How does a small protein hold a surface where exposed hydrophobic side chains lie among arginines and glutamines? It has to cover the greasy parts while leaving the polar groups with partners or with water. That was the problem posed by this site on a bacterial Xre family DNA binding protein. Every structure and binding outcome here was predicted by computer, and none was measured in an assay.

The target sequence: MPGKIGNHIRQLRFAHGQMTQEALAQAVGITRQTVIALEAERYAPSLDLALRLAAEFGIGVDRVFFRRDADGMPPAPLPTEPTT

The starting binder, 75 residues long: DEEVTPEELREFREFLLQDLRAIARHSGSPEAYERFIRWLENARERIPDEELRAIVQEVIDRARRELEEARRRAQ

Predicted structure:
């Protein structure tokens, strides 16, 4: 079963100068393979890792990760603003 | 593969538009739009891919129009 946690990691890397998967991995202290797995939604991060990723992008964790509704579709947008 | 696919472009555009719509629903204040526009402008300067940059510019232009509407409401 695919993971129920979706993310915007790829889009956020693009917005941050098209940051490479390797650069993101180094910034948050994980392997490039783990970044690949996160982007493929095959790995649900710990809360600590999710918060570190959000901090790297300077936005709330709810802008990076979200729960998918049935069939893996993203939910309606949450009421958030770019923070920090 | 470093090539940006059409699906990735569409997802990036929707990601930015979702954030813009969230601002409108929550506060709709000039300050919120100004902060978002500054974030977008910084991102655009850093993005090497022209198609991704064009998407960011499209969202900036829309956000600027919404900012002007917000300023009129605040008067």
């Amino acid at each position: 079963m695919p993971g129920k946690i979706g993310n915007h990691i790829r889009q956020l890397r693009f917005a941050h100068g098209q940051m490479t998967q390797e650069a993101l991995a180094q910034a948050v202290g994980i392997t490039r393979q783990t970044v690949i797995a996160l982007e493929a939604e095959r790995y649900a991060p710990s809360l600590d890792l999710a918060l570190r990723l959000a901090a790297e992008f300077g936005i709330g964790v709810d802008r990076v990760f979200f729960r998918r509704d049935a069939d893996g579709m993203p939910p309606a947008p949450l009421p958030t603003e770019p923070t920090t | 593969d470093e090539e940006v696919t059409p699906e990735e472009l569409r997802e990036f555009r929707e990601f930015l538009l979702q954030d813009l719509r969230a601002i409108a629903r929550h506060s709709g204040s000039p300050e919120a739009y100004e902060r978002f526009i500054r974030w977008l402008e910084n991102a655009r300067e850093r993005i090497p891919d022209e198609e991704l940059r064009a998407i960011v510019q499209e969202v900036i232009d829309r956000a600027r129009r919404e900012l002007e509407e917000a300023r009129r409401r605040a008067q």

In the starting model, the binder's first helix lay along the target's H8 to A15 stretch and reached its tail near P79. A script chose the replacements, all in the binder and two at a time.

Round one tried A to N at position 22 and R to F at position 46. The alanine had packed on the target's P79, the arginine on its H16. According to the prediction, the pair made the binder far worse at holding the target, and it was dropped. No reliable pose emerged to show which replacement was responsible.

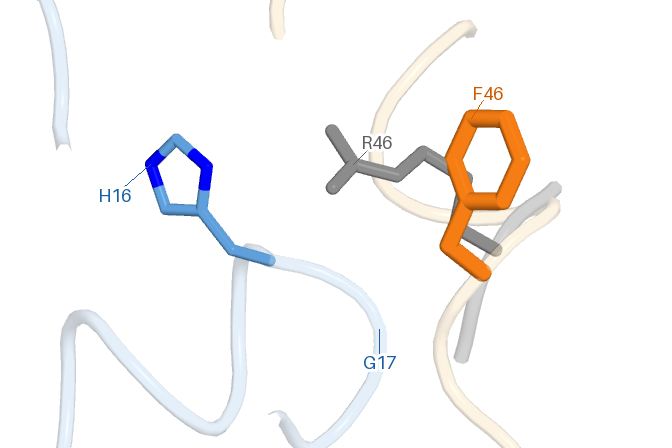
R to F at position 46 near target H16 and G17, with the old side chain gray, the new one orange and target residues blue. Only one of the repeated predictions is pictured each time, with dashes for its possible hydrogen bonds; some don't hold up in repeat predictions, and the text doesn't count them.

Round two brought E to R at position 2, which had no steady contact, and E to D at position 11, which had hydrogen-bonded to the target's Q11. The variant was predicted to bind more strongly than the starting design, and both replacements were kept. The arginine found no lasting partner and the shorter aspartate only grazed Q11, so the contacts did not explain the gain.

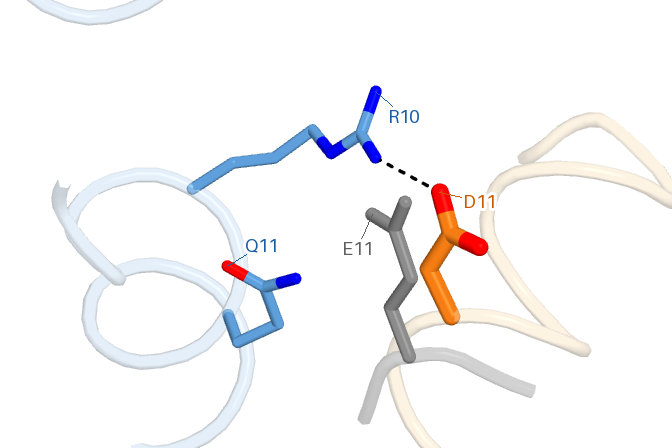
E to D at position 11, with target R10 and Q11.

Round three made E to D at position 8, which had packed on the target's R10 and F14, and D to Q at position 19, which had formed a salt bridge with its R63 and touched T80. The pair was predicted to benefit binding and was carried forward. In a shifted pose, the binder's D8 formed a salt bridge with R10 and still packed on F14, while its Q19 had no steady contact. Pairing with R10 may have mattered more than pairing with R63. The shift also left the binder's R2 near a like charge, the target's R32.

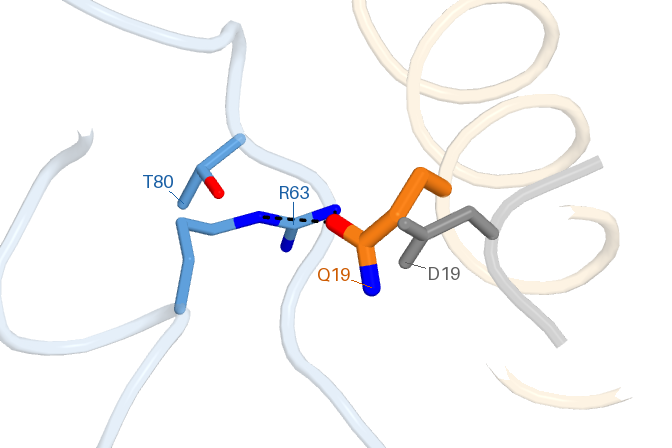
D to Q at position 19, with target R63 and T80.

In round four came F to Y at position 15, which had rested on the target's H8 and Q11, and W to R at position 39, which had covered its L12 and A15. The predicted effect on binding was strongly negative, and neither was kept. No dependable pose remained. Both replacements put polar groups where aromatic rings had packed, so either could have been at fault.

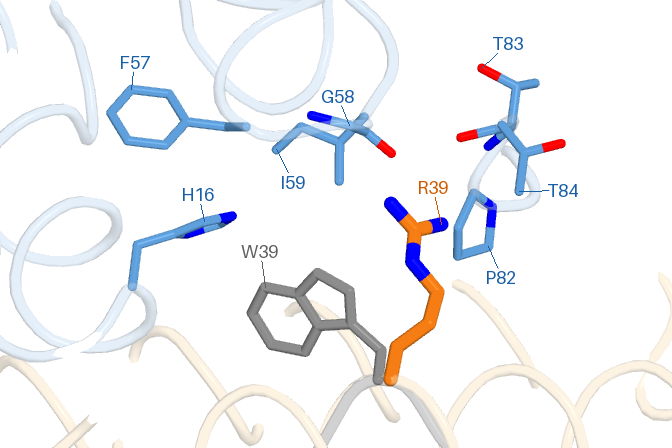
W to R at position 39, with target residues including H16, F57 and I59.

Round five tried F to H at position 12, which had packed on the target's Q11, F14 and A15, and A to L at position 22, by then without a steady contact. When these entered the best design so far, predicted binding declined, and they were discarded. The binder sat differently, with the histidine disengaged and the leucine on the target's P2, A40 and E41. A smaller, more polar ring probably suited the F14 patch less well.

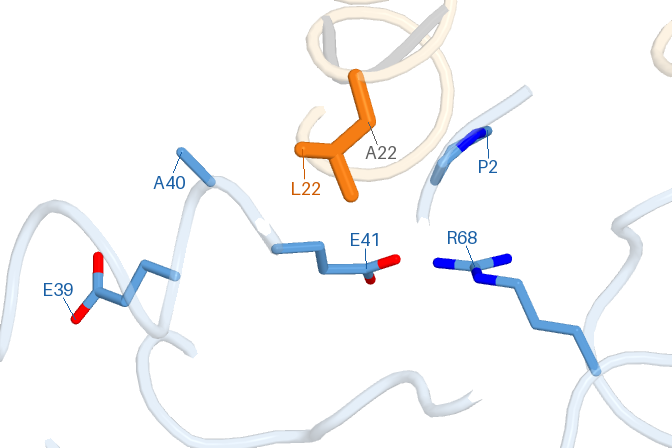
A to L at position 22, with target P2, A40 and E41.

Round six paired Q to Y at position 19, which had no steady partner, with I to S at position 47, which had packed on the target's F14 and Q18. The model rated this binder worse at holding the target, so it was set aside. The tyrosine packed on the target's I59 and R63, but the serine only brushed its G17. The new packing perhaps failed to repay the lost cover over F14.

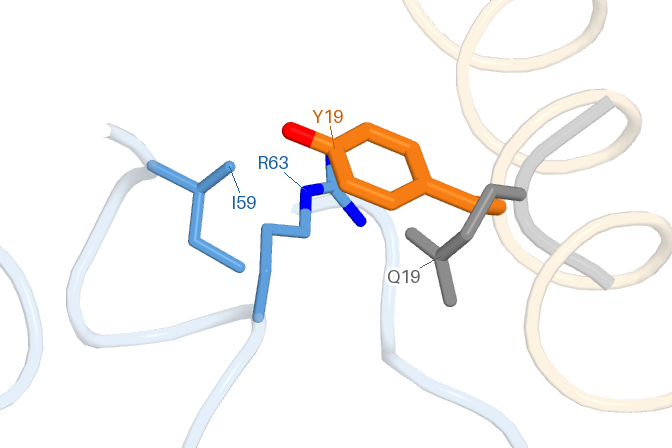
Q to Y at position 19, with target I59 and R63.

Round seven made D to Y at position 1, which had a salt bridge with the target's R32, and R to F at position 35, which had grazed its E81 and P82. The variant was expected to bind less strongly than the best design so far and was dropped. The phenylalanine packed on E81 and P82, while the tyrosine held nothing steadily. Giving up charges beside oppositely charged target residues was a plausible cost.

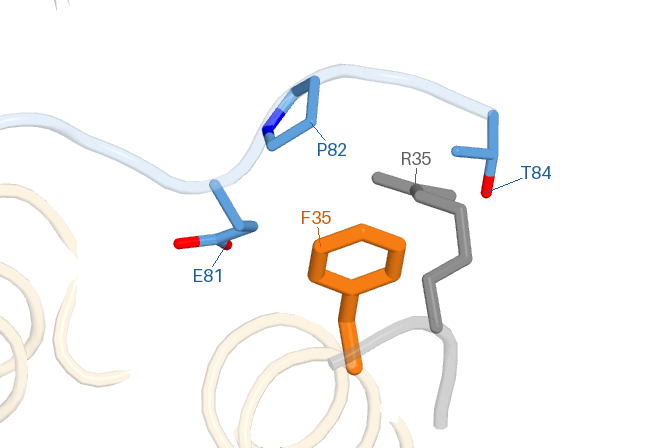
R to F at position 35, with target E81, P82 and T84.

Round eight tried R to K at position 35, again beside the target's E81 and P82, and I to W at position 47, on its F14 and Q18. The pair was predicted to be highly detrimental to binding and went no further. No pose could be trusted. Since lysine preserved the charge, the bulk of tryptophan seemed the likelier problem.

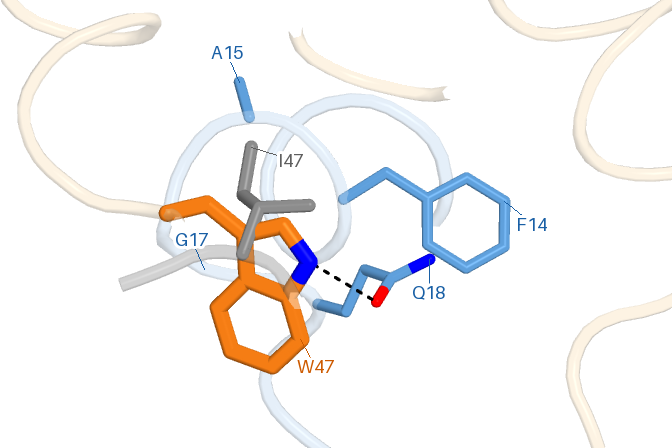
I to W at position 47, with target F14, A15, G17 and Q18.

Round nine brought L to P at position 9, which had no steady contact, and Q to G at position 18, which had lightly touched the target's H8. The computed effect was sharply negative, and both were rejected. The model found no convincing pose. Proline lacks the backbone hydrogen a helix needs and glycine favors flexibility, so the binder's first helix may have been weakened.

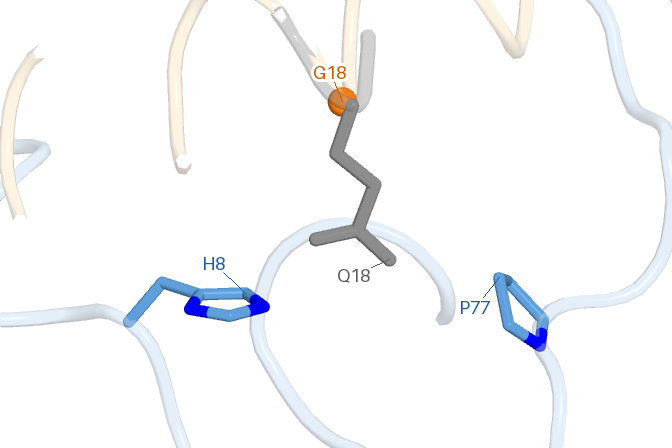
Q to G at position 18, with target H8 and P77.

Round ten combined E to K at position 3, which had grazed the target's R10, with L to F at position 52, which had packed on its F14 and Q18. Predicted binding fell steeply, and neither stayed. The binder took a different pose, with the lysine unpartnered and the phenylalanine on the target's P82 and T83. The ring may have fitted poorly against F14, or the lysine may have been repelled by R10.

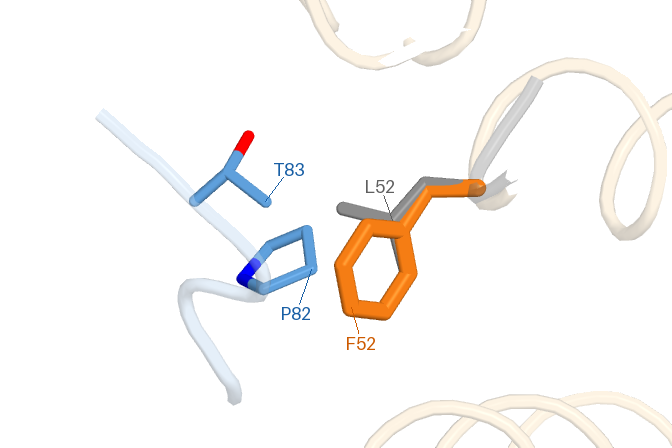
L to F at position 52, with target P82 and T83.

Round eleven made R to D at position 2, near the target's R32, and revisited W to R at position 39, over its L12 and A15. According to the prediction, the binder became better at holding the target, and both were carried forward. The pose shifted, and the new aspartate formed a salt bridge with the target's R13, packed on its T20 and Q21, and hydrogen-bonded to the Q21 backbone. The binder's D1 and E3 gained backbone hydrogen bonds to R10, and its V4 returned to F14, although its I47 left that ring. The new arginine only skimmed the target's tail. Trading repulsion for attraction probably helped, and the tryptophan proved dispensable here, which cast suspicion on the tyrosine in round four.

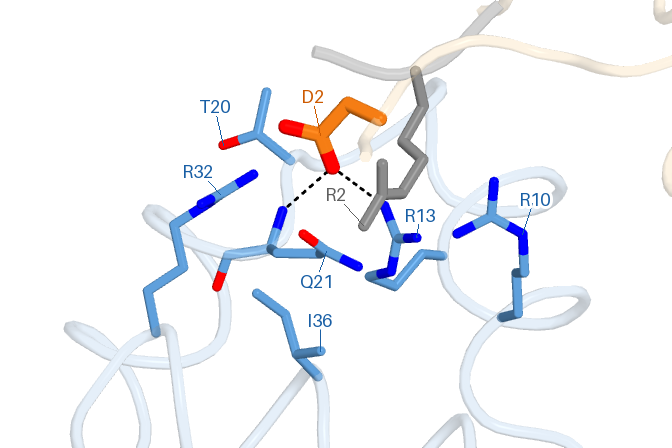
R to D at position 2, with target residues including R13, T20, Q21 and R32.

Round twelve tried D to S at position 1, whose backbone had bonded to the target's R10, and I to V at position 23, which had barely reached its E81. The variant was predicted to bind about as strongly as the best design so far and was not adopted. The valine made no steady contact, and the serine kept the hydrogen bond, as one might expect of a bond made through the backbone.

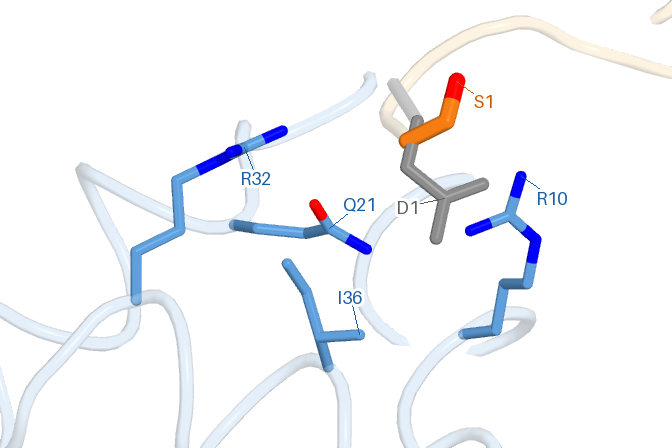
D to S at position 1, with target R10, Q21, R32 and I36.

Round thirteen made D to E at position 11, which had grazed the target's Q11, and L to A at position 52, on its F14 and Q18. The pair was predicted to be very harmful to binding and was discarded. No reliable pose survived. The starting design had tolerated that glutamate, so the likelier cause was alanine being too short to replace leucine's packing.

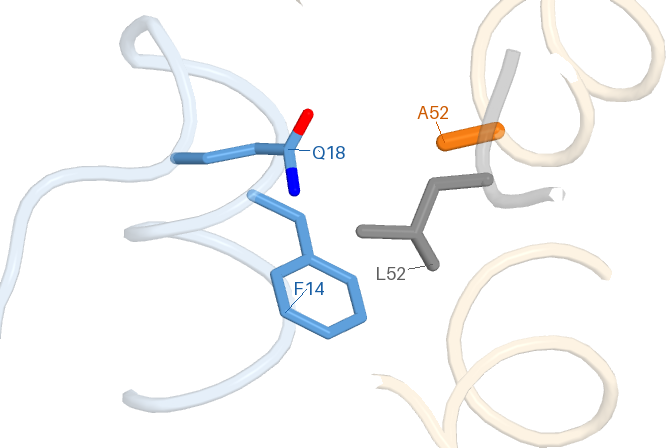
L to A at position 52, with target F14 and Q18.

Round fourteen brought V to L at position 4, which had packed on the target's F14, and F to L at position 12, which had covered its Q11, F14 and A15. The modelled effect was strongly negative, and both were dropped. In a shifted pose, the binder's L4 still touched F14, but its L12 reached only Q11 and A15. As with histidine earlier, losing the phenyl ring's contact with F14 may have been costly.

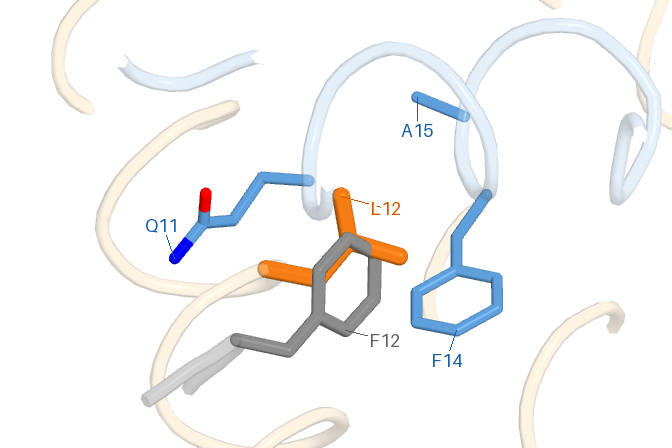
F to L at position 12, with target Q11, F14 and A15.

Round fifteen tried F to M at position 15, which had packed on the target's H8, Q11 and L12, and D to V at position 49, which had a backbone hydrogen bond to its Q18. With these introduced, predicted binding declined sharply, and neither was kept. There was no credible pose. Flexible methionine may have been a poor substitute for a flat ring, or valine may have disturbed the binder's loop.

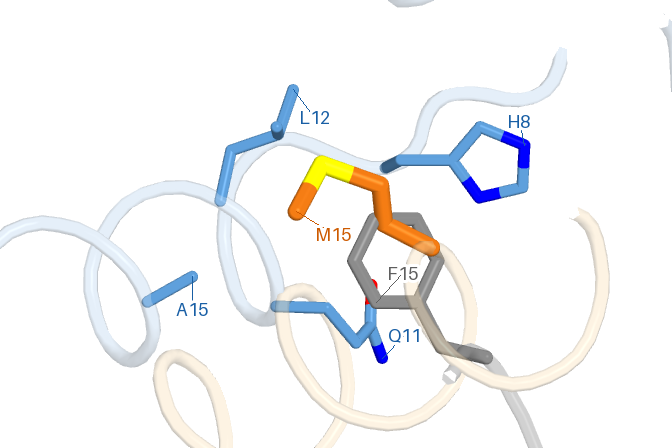
F to M at position 15, with target H8, Q11, L12 and A15.

Round sixteen paired F to Q at position 15, on the same target patch, with L to F at position 52, on the target's F14 and Q18. The prediction made this binder far worse at holding the target, and it was rejected. Without a trustworthy pose, the two could not be separated, and both positions had featured in earlier steep losses.

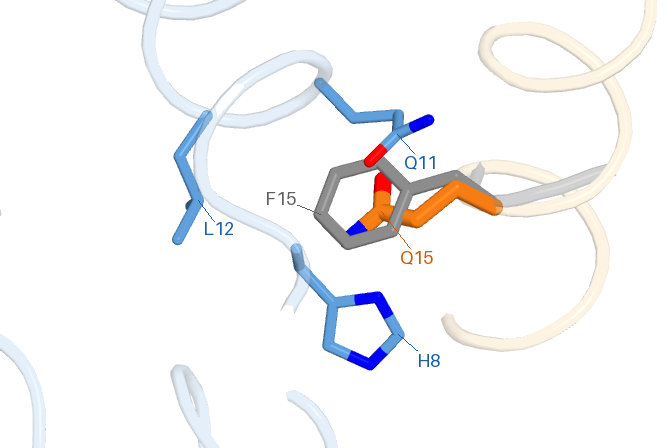
F to Q at position 15, with target H8, Q11 and L12.

Round seventeen made A to L at position 32, which had no steady contact, and L to Y at position 52, on the target's F14 and Q18. The variant was predicted to bind far less strongly than the best design so far and was dropped. Again no pose was dependable. With alanine, phenylalanine and tyrosine all faring badly at position 52, that spot seemed to need leucine's size and shape.

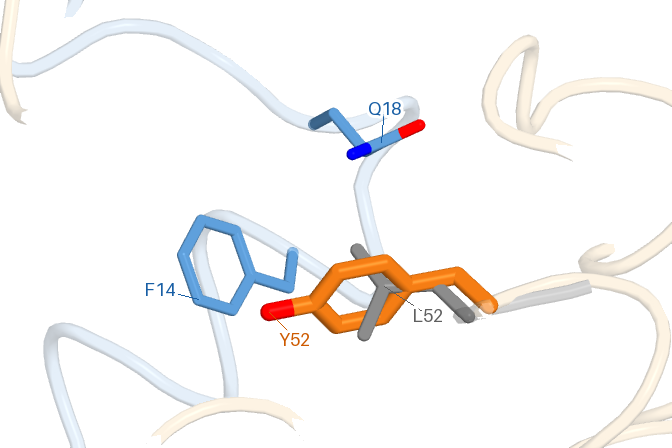
L to Y at position 52, with target F14 and Q18.

The best design overall came from round eleven. It differed from the start by D at positions 2, 8 and 11, Q at 19 and R at 39, and was predicted to bind far better, with a confidently modelled interface.

Its sequence: DDEVTPEDLRDFREFLLQQLRAIARHSGSPEAYERFIRRLENARERIPDEELRAIVQEVIDRARRELEEARRRAQ

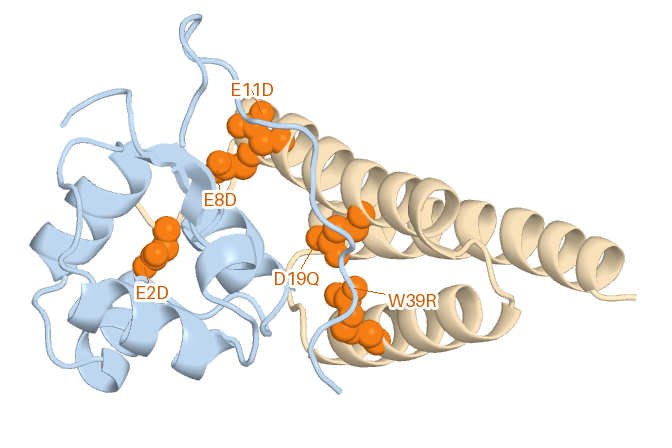
The final complex, with the target pale blue, the binder pale orange and side chains that differ from the start as orange spheres.

So what did this target want? Replacements always came in pairs, so the lessons for single positions were inferences. The predictions favored a hydrophobic cover for the target's F14, built from the binder's V4, F12 and L52, with phenylalanine at position 15 against the target's H8, Q11 and L12. They favored aspartates at binder positions 2 and 8, facing the target's R13 and R10. Backbone hydrogen bonds from binder positions 1, 3 and 49 supported these contacts, while the binder's A22 and H26 packed on the target's P79 and its R35 paired with E81.

The predictions argued against replacing either central phenylalanine, resizing the leucine at position 52, putting proline or glycine in the first helix, and placing positive charge near the target's arginines. They favored closely fitted hydrophobic side chains at the center, with acidic ones along the basic edge.